Substitutions in a nanobody against a Phocaeicola transcriptional regulator

The target was a helix-turn-helix transcriptional regulator from Phocaeicola.

Target sequence: PYTAGGKGQADVPHFPGRNHLCGLWQEIKEKIDLLFDNYTKRLYHQIPSLTDGDIQICCLIKLRFSNGDIANMLAISPTSVSKRKLRLKERIVQEIGSLGENQSLDLWLMEY

Starting nanobody, numbered sequentially: EVQLVESGGGLVQAGGSLRLSCVASGITSGLIAAAWYRQPPGNERDWVATILSEITLYADSVKGRFTVSRDNAKNTLYLQMNSLEPEDTATYYCWDYTRAIWGQGTLVTVSS

Predicted complex (target, then binder):
Amino acid sequence: PYTAGGKGQADVPHFPGRNHLCGLWQEIKEKIDLLFDNYTKRLYHQIPSLTDGDIQICCLIKLRFSNGDIANMLAISPTSVSKRKLRLKERIVQEIGSLGENQSLDLWLMEY
Amino acid sequence: EVQLVESGGGLVQAGGSLRLSCVASGITSGLIAAAWYRQPPGNERDWVATILSEITLYADSVKGRFTVSRDNAKNTLYLQMNSLEPEDTATYYCWDYTRAIWGQGTLVTVSS
């Protein structure tokens, strides 16, 4: 089933629709930085170990998307979103020590 | 001081169309980063669409039927809703990412 089922879409060399945001990430980062005081640039500066994937999650959290929405937008499972958030939180805490009393990644990033 | 006021809701038959408006008062830069959410009766508020400058994003359930747009001269965000279904019945809210404010909502009822 996989061979035939993986049809049509596999033959499209530029079908970014699988990941709804493919091809838009540079523009999204630029607009968020304009609106939120250089948000991604500040994050990279403070936490140089952040990956491009980490920054993408940071942007989606800043725009207040739920885990389900993030999963759909990135075309990954909700479990994968949770794992990426955990790793992202670990990198941030490794650099700055703590996210505060509640230890909430999402709240910390929404306020950053 | 800054307020968002939605309008354009009402009763419409399935298959019909409505255009919602969200007028921002007390601002001059418009609704550069804004979203539409909806709350079906007895349910939580669901994301519908986001506009981030010229970038538009849609929930899977409304893709191809709904279009978000903006008129900067009028400080107004629009949601064009076509091919409406009873499942689209909800109170629709406008959200401004930059100022973190909600509008009061406008009720859309889709009857069969």

All structures and binding effects were predicted by computer, not measured.

1. After L57N+Y97S, predicted binding fell far below that of the template, the best design so far and initially the starting nanobody. Binder L57 in CDR2 had rested against target L21, while Y97 in CDR3 had packed against target L63 and hydrogen-bonded to its backbone. Both substitutions removed nonpolar surface, but the mutant could not be placed reliably, leaving the cause uncertain.

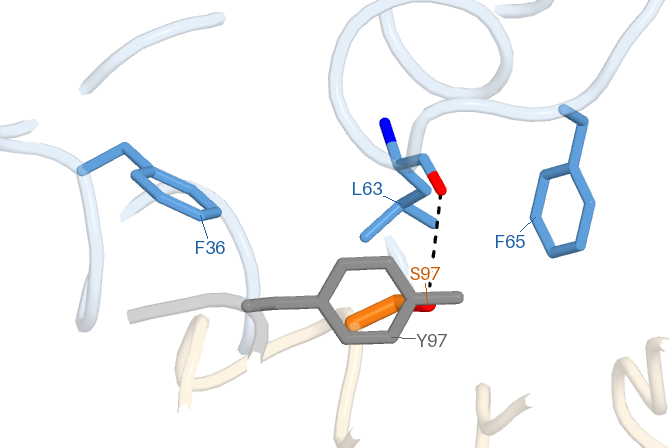
Y97S near target F36, L63 and F65, with the old side chain gray, the new one orange and target residues blue. The close-ups each come from a single predicted structure, whose polar contacts are dashed; the text follows the consensus of the predictions, so the two can differ.

2. Here L52N+L57F+Y97M sharply lowered predicted binding. The mutant put a polar amide at CDR2 position 52, where leucine had lain against target K31, and reshaped the side chains facing target L21 and L63. No dependable pose emerged, and no single substitution could be blamed.

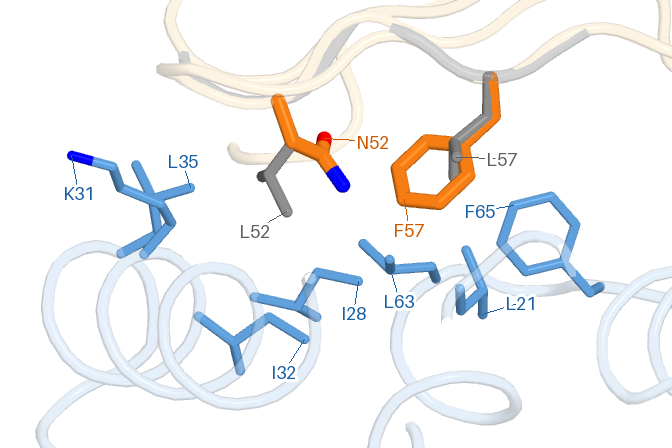
L57F and L52N, laid onto the earlier pose, near target L21, I28, K31 and L35.

3. After Y97N, the binder was predicted to hold the target more tightly than the template did. Asparagine kept the hydrogen bond to the backbone of target L63 but gave up the ring's packing. This suggested that the ring was dispensable here, although the contacts did not explain the gain. Y97N was carried forward.

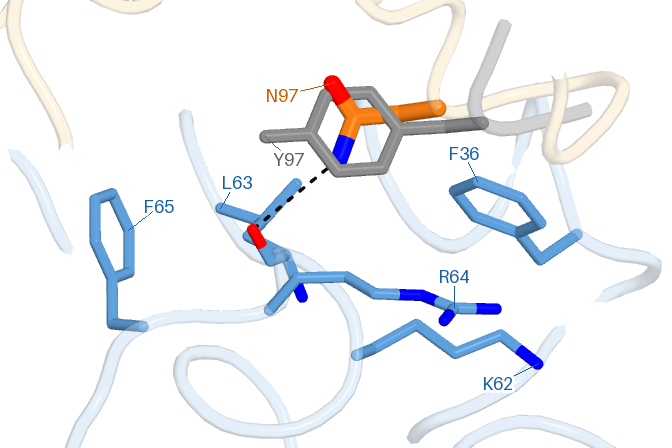
Y97N near target K62, L63 and R64.

4. The modelled interface of A33L+L52V+N97Y was far poorer than the template's. Binder A33 in CDR1 had only grazed target L35, and L52 had packed against target I28 and K31. Leucine might have crowded the first site, or valine fallen short at the second, but without a credible pose neither effect could be separated from the return of tyrosine.

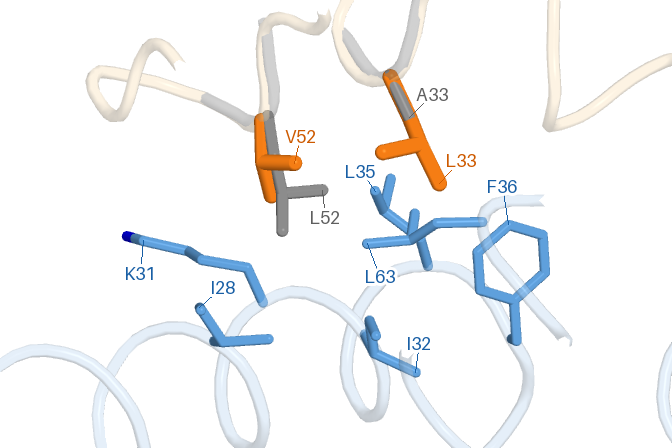
L52V and A33L, laid onto the earlier pose, near target I28, K31 and L35.

5. Predicted binding improved after I32L+S53D+N97Y. In CDR1, leucine packed against target L35 as isoleucine had. In CDR2, D53 kept serine's contact with target K31 and added a salt bridge to its positively charged amine. Y97 regained its packing against target L63, while binder L52 lost contact with target I28 and K31. The charge pair plausibly helped, though its share was not isolated. All three substitutions entered the template.

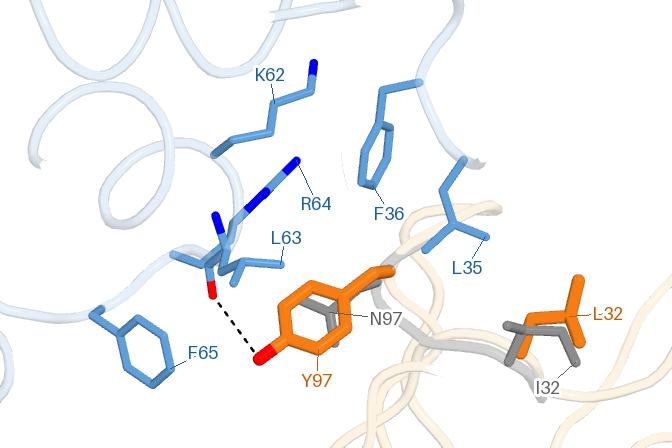
N97Y and I32L near target L35, F36 and L63.

6. Here L32A+T50H greatly weakened predicted binding. Alanine scarcely reached target L35, which leucine had covered. At CDR2 position 50, where threonine had just brushed target F65, histidine packed against target L63 and F65 and hydrogen-bonded to the L63 backbone. Either these additions failed to repay the lost hydrophobic contact, or the larger ring carried a cost of its own.

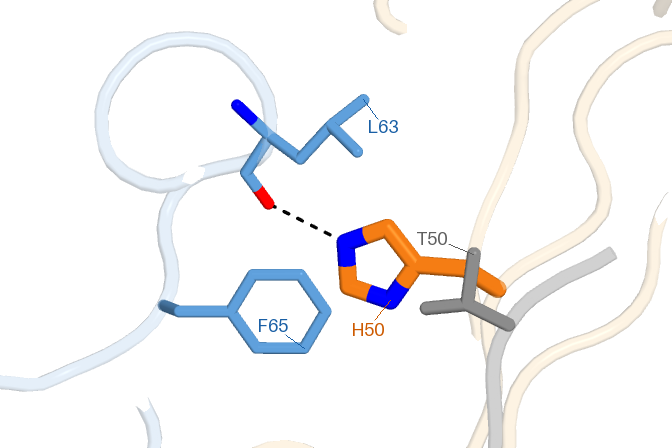
T50H near target L63 and F65.

7. After L32P+L57I, the binder was expected to hold the target about as tightly as the template did. Proline still packed against target L35, and isoleucine took over leucine's contact with target L21. Both sites apparently accepted another nonpolar shape. The template was retained.

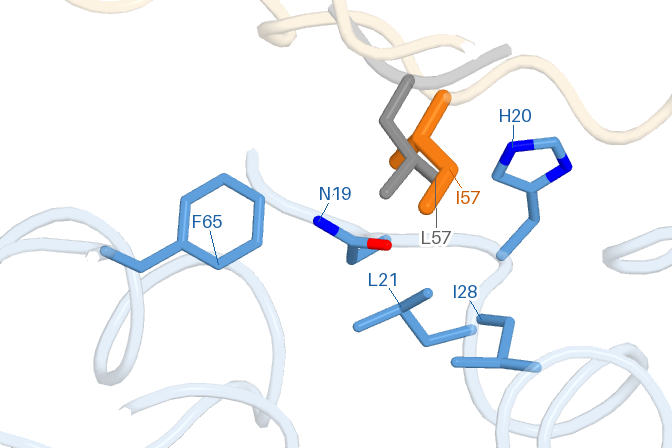
L57I near target H20, L21 and I28.

8. The modelled interface of I55L+A100K was better than the template's. In CDR2, L55 kept isoleucine's contacts with target E27 and I28 and also reached K31. In CDR3, A100 had only skimmed target R64, whereas K100 lay against target E111, an opposite charge, though no salt bridge was seen. Binder A33, L57 and W102 gained packing against target F36, I28 and R64, respectively. The benefit may thus have come from a closer overall fit. Both substitutions were carried forward.

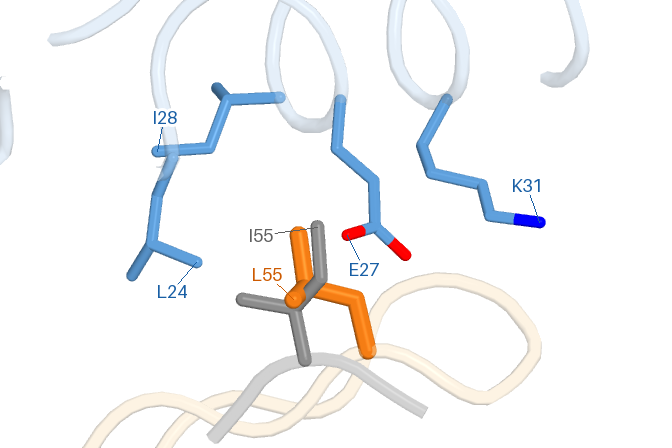
I55L near target L24, E27, I28 and K31.

9. Predicted binding dropped steeply after L52F+D53S+E54K. In the template, L52 had packed against target K31, L35 and L63, and both D53 and E54 had formed salt bridges with target K31. The mutant removed both acids, brought a positive charge toward that lysine and enlarged position 52. Repulsion or crowding was plausible, but no trustworthy pose was available to show either.

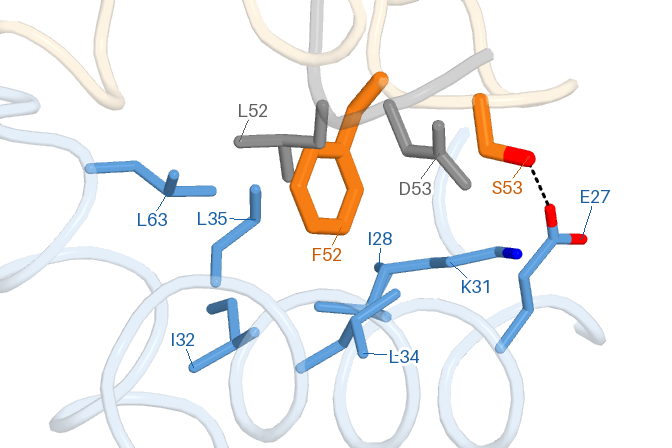
L52F and D53S near target K31, L35 and L63.

10. Here L32I+D53G+L55I severely reduced predicted binding, and the mutant had no convincing placement. The isoleucines restored the starting residues facing target L35 and target E27 and I28. Glycine removed a side chain that had packed against and paired with target K31, and may have loosened CDR2. It was a natural suspect, but was never tested alone.

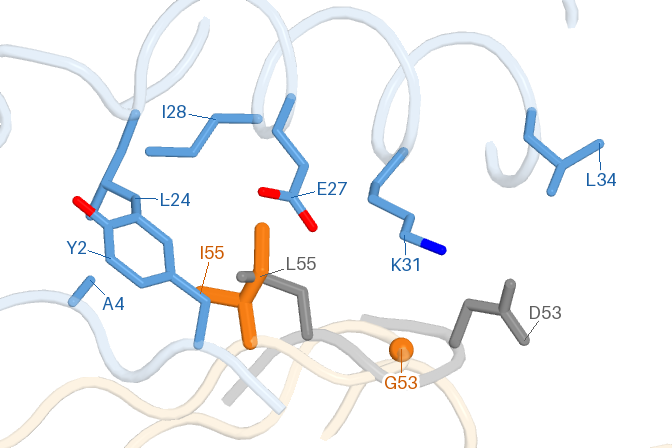
L55I and D53G near target E27, I28, K31 and L34.

11. After D53T, the predicted grip on the target was about as firm as the template's. Threonine replaced the salt bridge to target K31 with a hydrogen bond and packed against target L35. Binder A33 shifted from target F36 to L35, and binder L57 lost target I28. A negative charge at position 53 therefore seemed optional when a small polar residue could engage the lysine. The template kept D53.

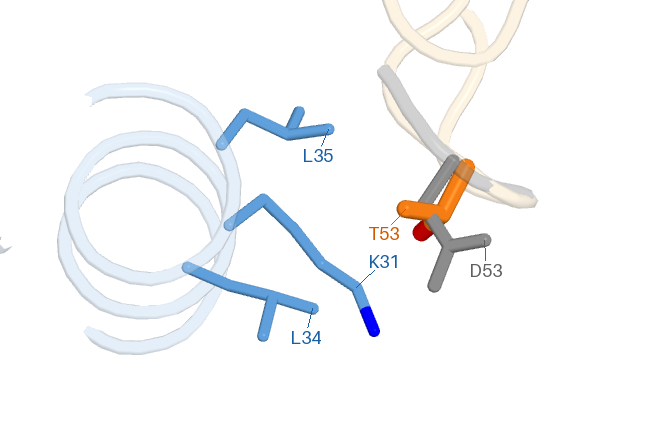
D53T near target K31, L34 and L35.

12. The modelled interface of L55I+Y97F+K100H was worse than the template's. I55 touched the same target residues as leucine. F97 still packed against target F36 and L63 and added R64, but, lacking a hydroxyl, made no hydrogen bond to the L63 backbone. H100 gave up target E111 and only grazed M110. Either loss in CDR3 could have accounted for the decline.

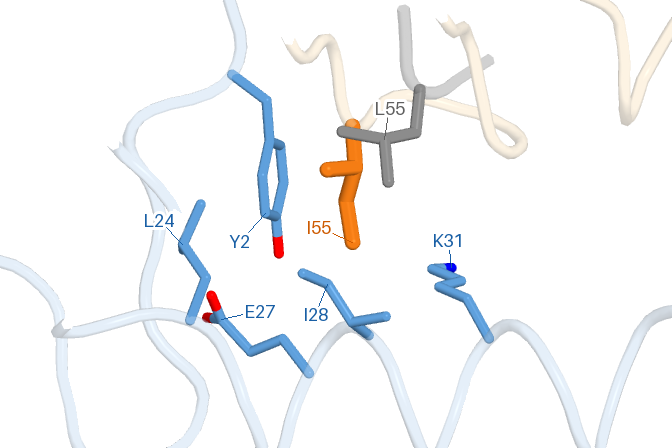
L55I near target L24, E27, I28 and K31.

13. Predicted binding was greatly reduced after Y97R. Arginine kept the packing against target F36 and L63 and extended to K62 and M110, but its hydrogen bond went to the backbone of K62 instead of L63. Its positive charge lay close to that of target K62, and binder K100 lost contact with target E111. Repulsion and a disturbed CDR3 probably outweighed the extra packing.

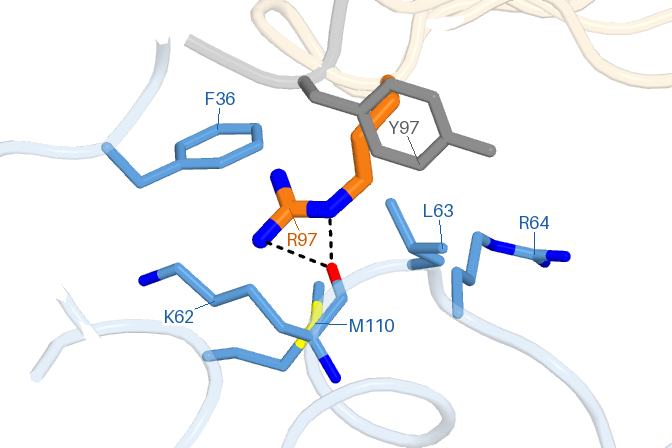
Y97R near target F36, K62, L63 and M110.

14. Here L55F+Y97S+T98L lowered predicted binding. F55 added target L24 to leucine's contacts, and L98 in CDR3 packed against target L35 and F36, where threonine had just brushed F36. Binder K100 gained target M110, while binder L57 lost target I28. S97, however, hardly reached target F36 and lost both the packing and the hydrogen bond at L63. New hydrophobic contacts apparently could not offset these losses.

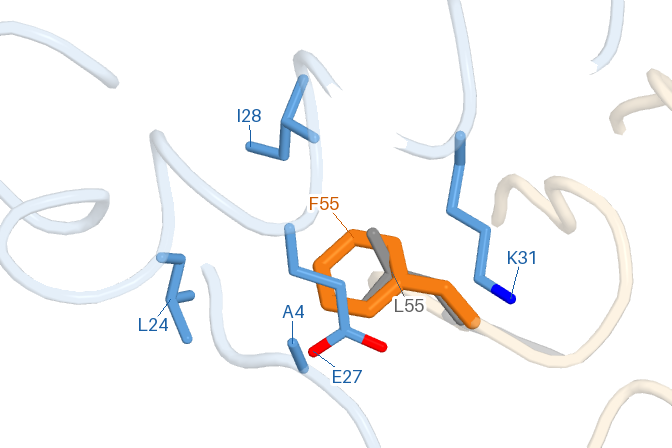
L55F near target L24, E27, I28 and K31.

15. After L32R, the binder was predicted to hold on about as tightly as the template did. Arginine still packed against target L35, presumably through its aliphatic stem. The salt bridge between binder D53 and target K31 disappeared, again suggesting that it was not essential. The template kept L32.

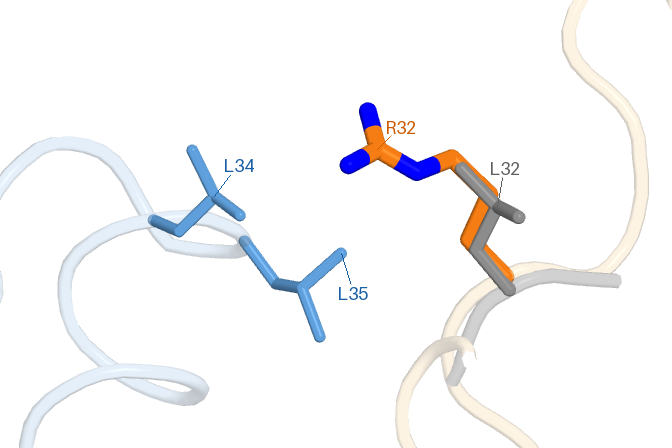
L32R near target L34 and L35.

16. The modelled interface of D53Q+T98I+K100F was about as good as the template's, but the binder sat in a different pose. Q53 left target K31, packed against L63 and F65, and hydrogen-bonded to the backbones of L63 and R64. I98 moved from the edge of target F36 to D69 and M73, and F100 met target H20 and N72 instead of E111. These contacts said little about the original arrangement, and the template was retained.

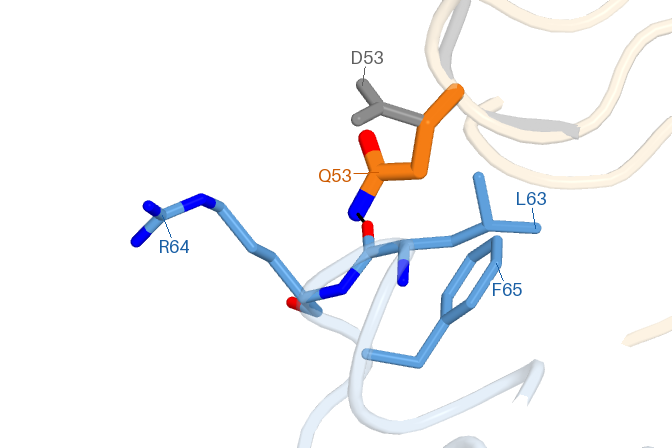
D53Q near target L63, R64 and F65, with the old binder laid onto the new pose.

The best design overall was mutant 8, which carried I32L+S53D+I55L+A100K relative to the start, with tyrosine restored at position 97. Its modelled interface was confident, and its predicted binding was far better than the starting nanobody's.

Final sequence: EVQLVESGGGLVQAGGSLRLSCVASGITSGLLAAAWYRQPPGNERDWVATILDELTLYADSVKGRFTVSRDNAKNTLYLQMNSLEPEDTATYYCWDYTRKIWGQGTLVTVSS

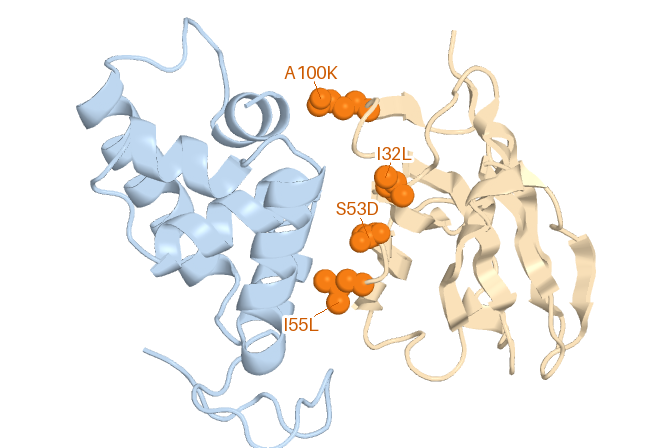
The final complex, with the target pale blue, the binder pale orange and side chains differing from the start as orange spheres.

Against the target helix bearing E27, I28, K31 and L35, the predictions favored nonpolar packing from binder L52, L55 and L57, with acids at 53 and 54 beside target K31. Threonine served about as well at 53. Position 32 appeared to need enough hydrocarbon to reach target L35, which leucine, isoleucine, proline and arginine all supplied.

At the target's L63 to F65 segment, the predictions favored a neutral residue at binder position 97, tyrosine or asparagine, that hydrogen-bonded to the L63 backbone. Lysine at 100 suited the neighborhood of target E111, though it was never tested alone. The unvaried binder residues Y37, W95 and W102 engaged target R64, and W47 covered target F65, D69 and M73.

The clearest thing to avoid was arginine at 97, close to target K62. Serine at 97, glycine at 53, lysine at 54, alanine at 32, histidine at 50 and replacements of L52 were also disfavored, but only in combination with other substitutions. Added contacts alone did not assure better predicted binding.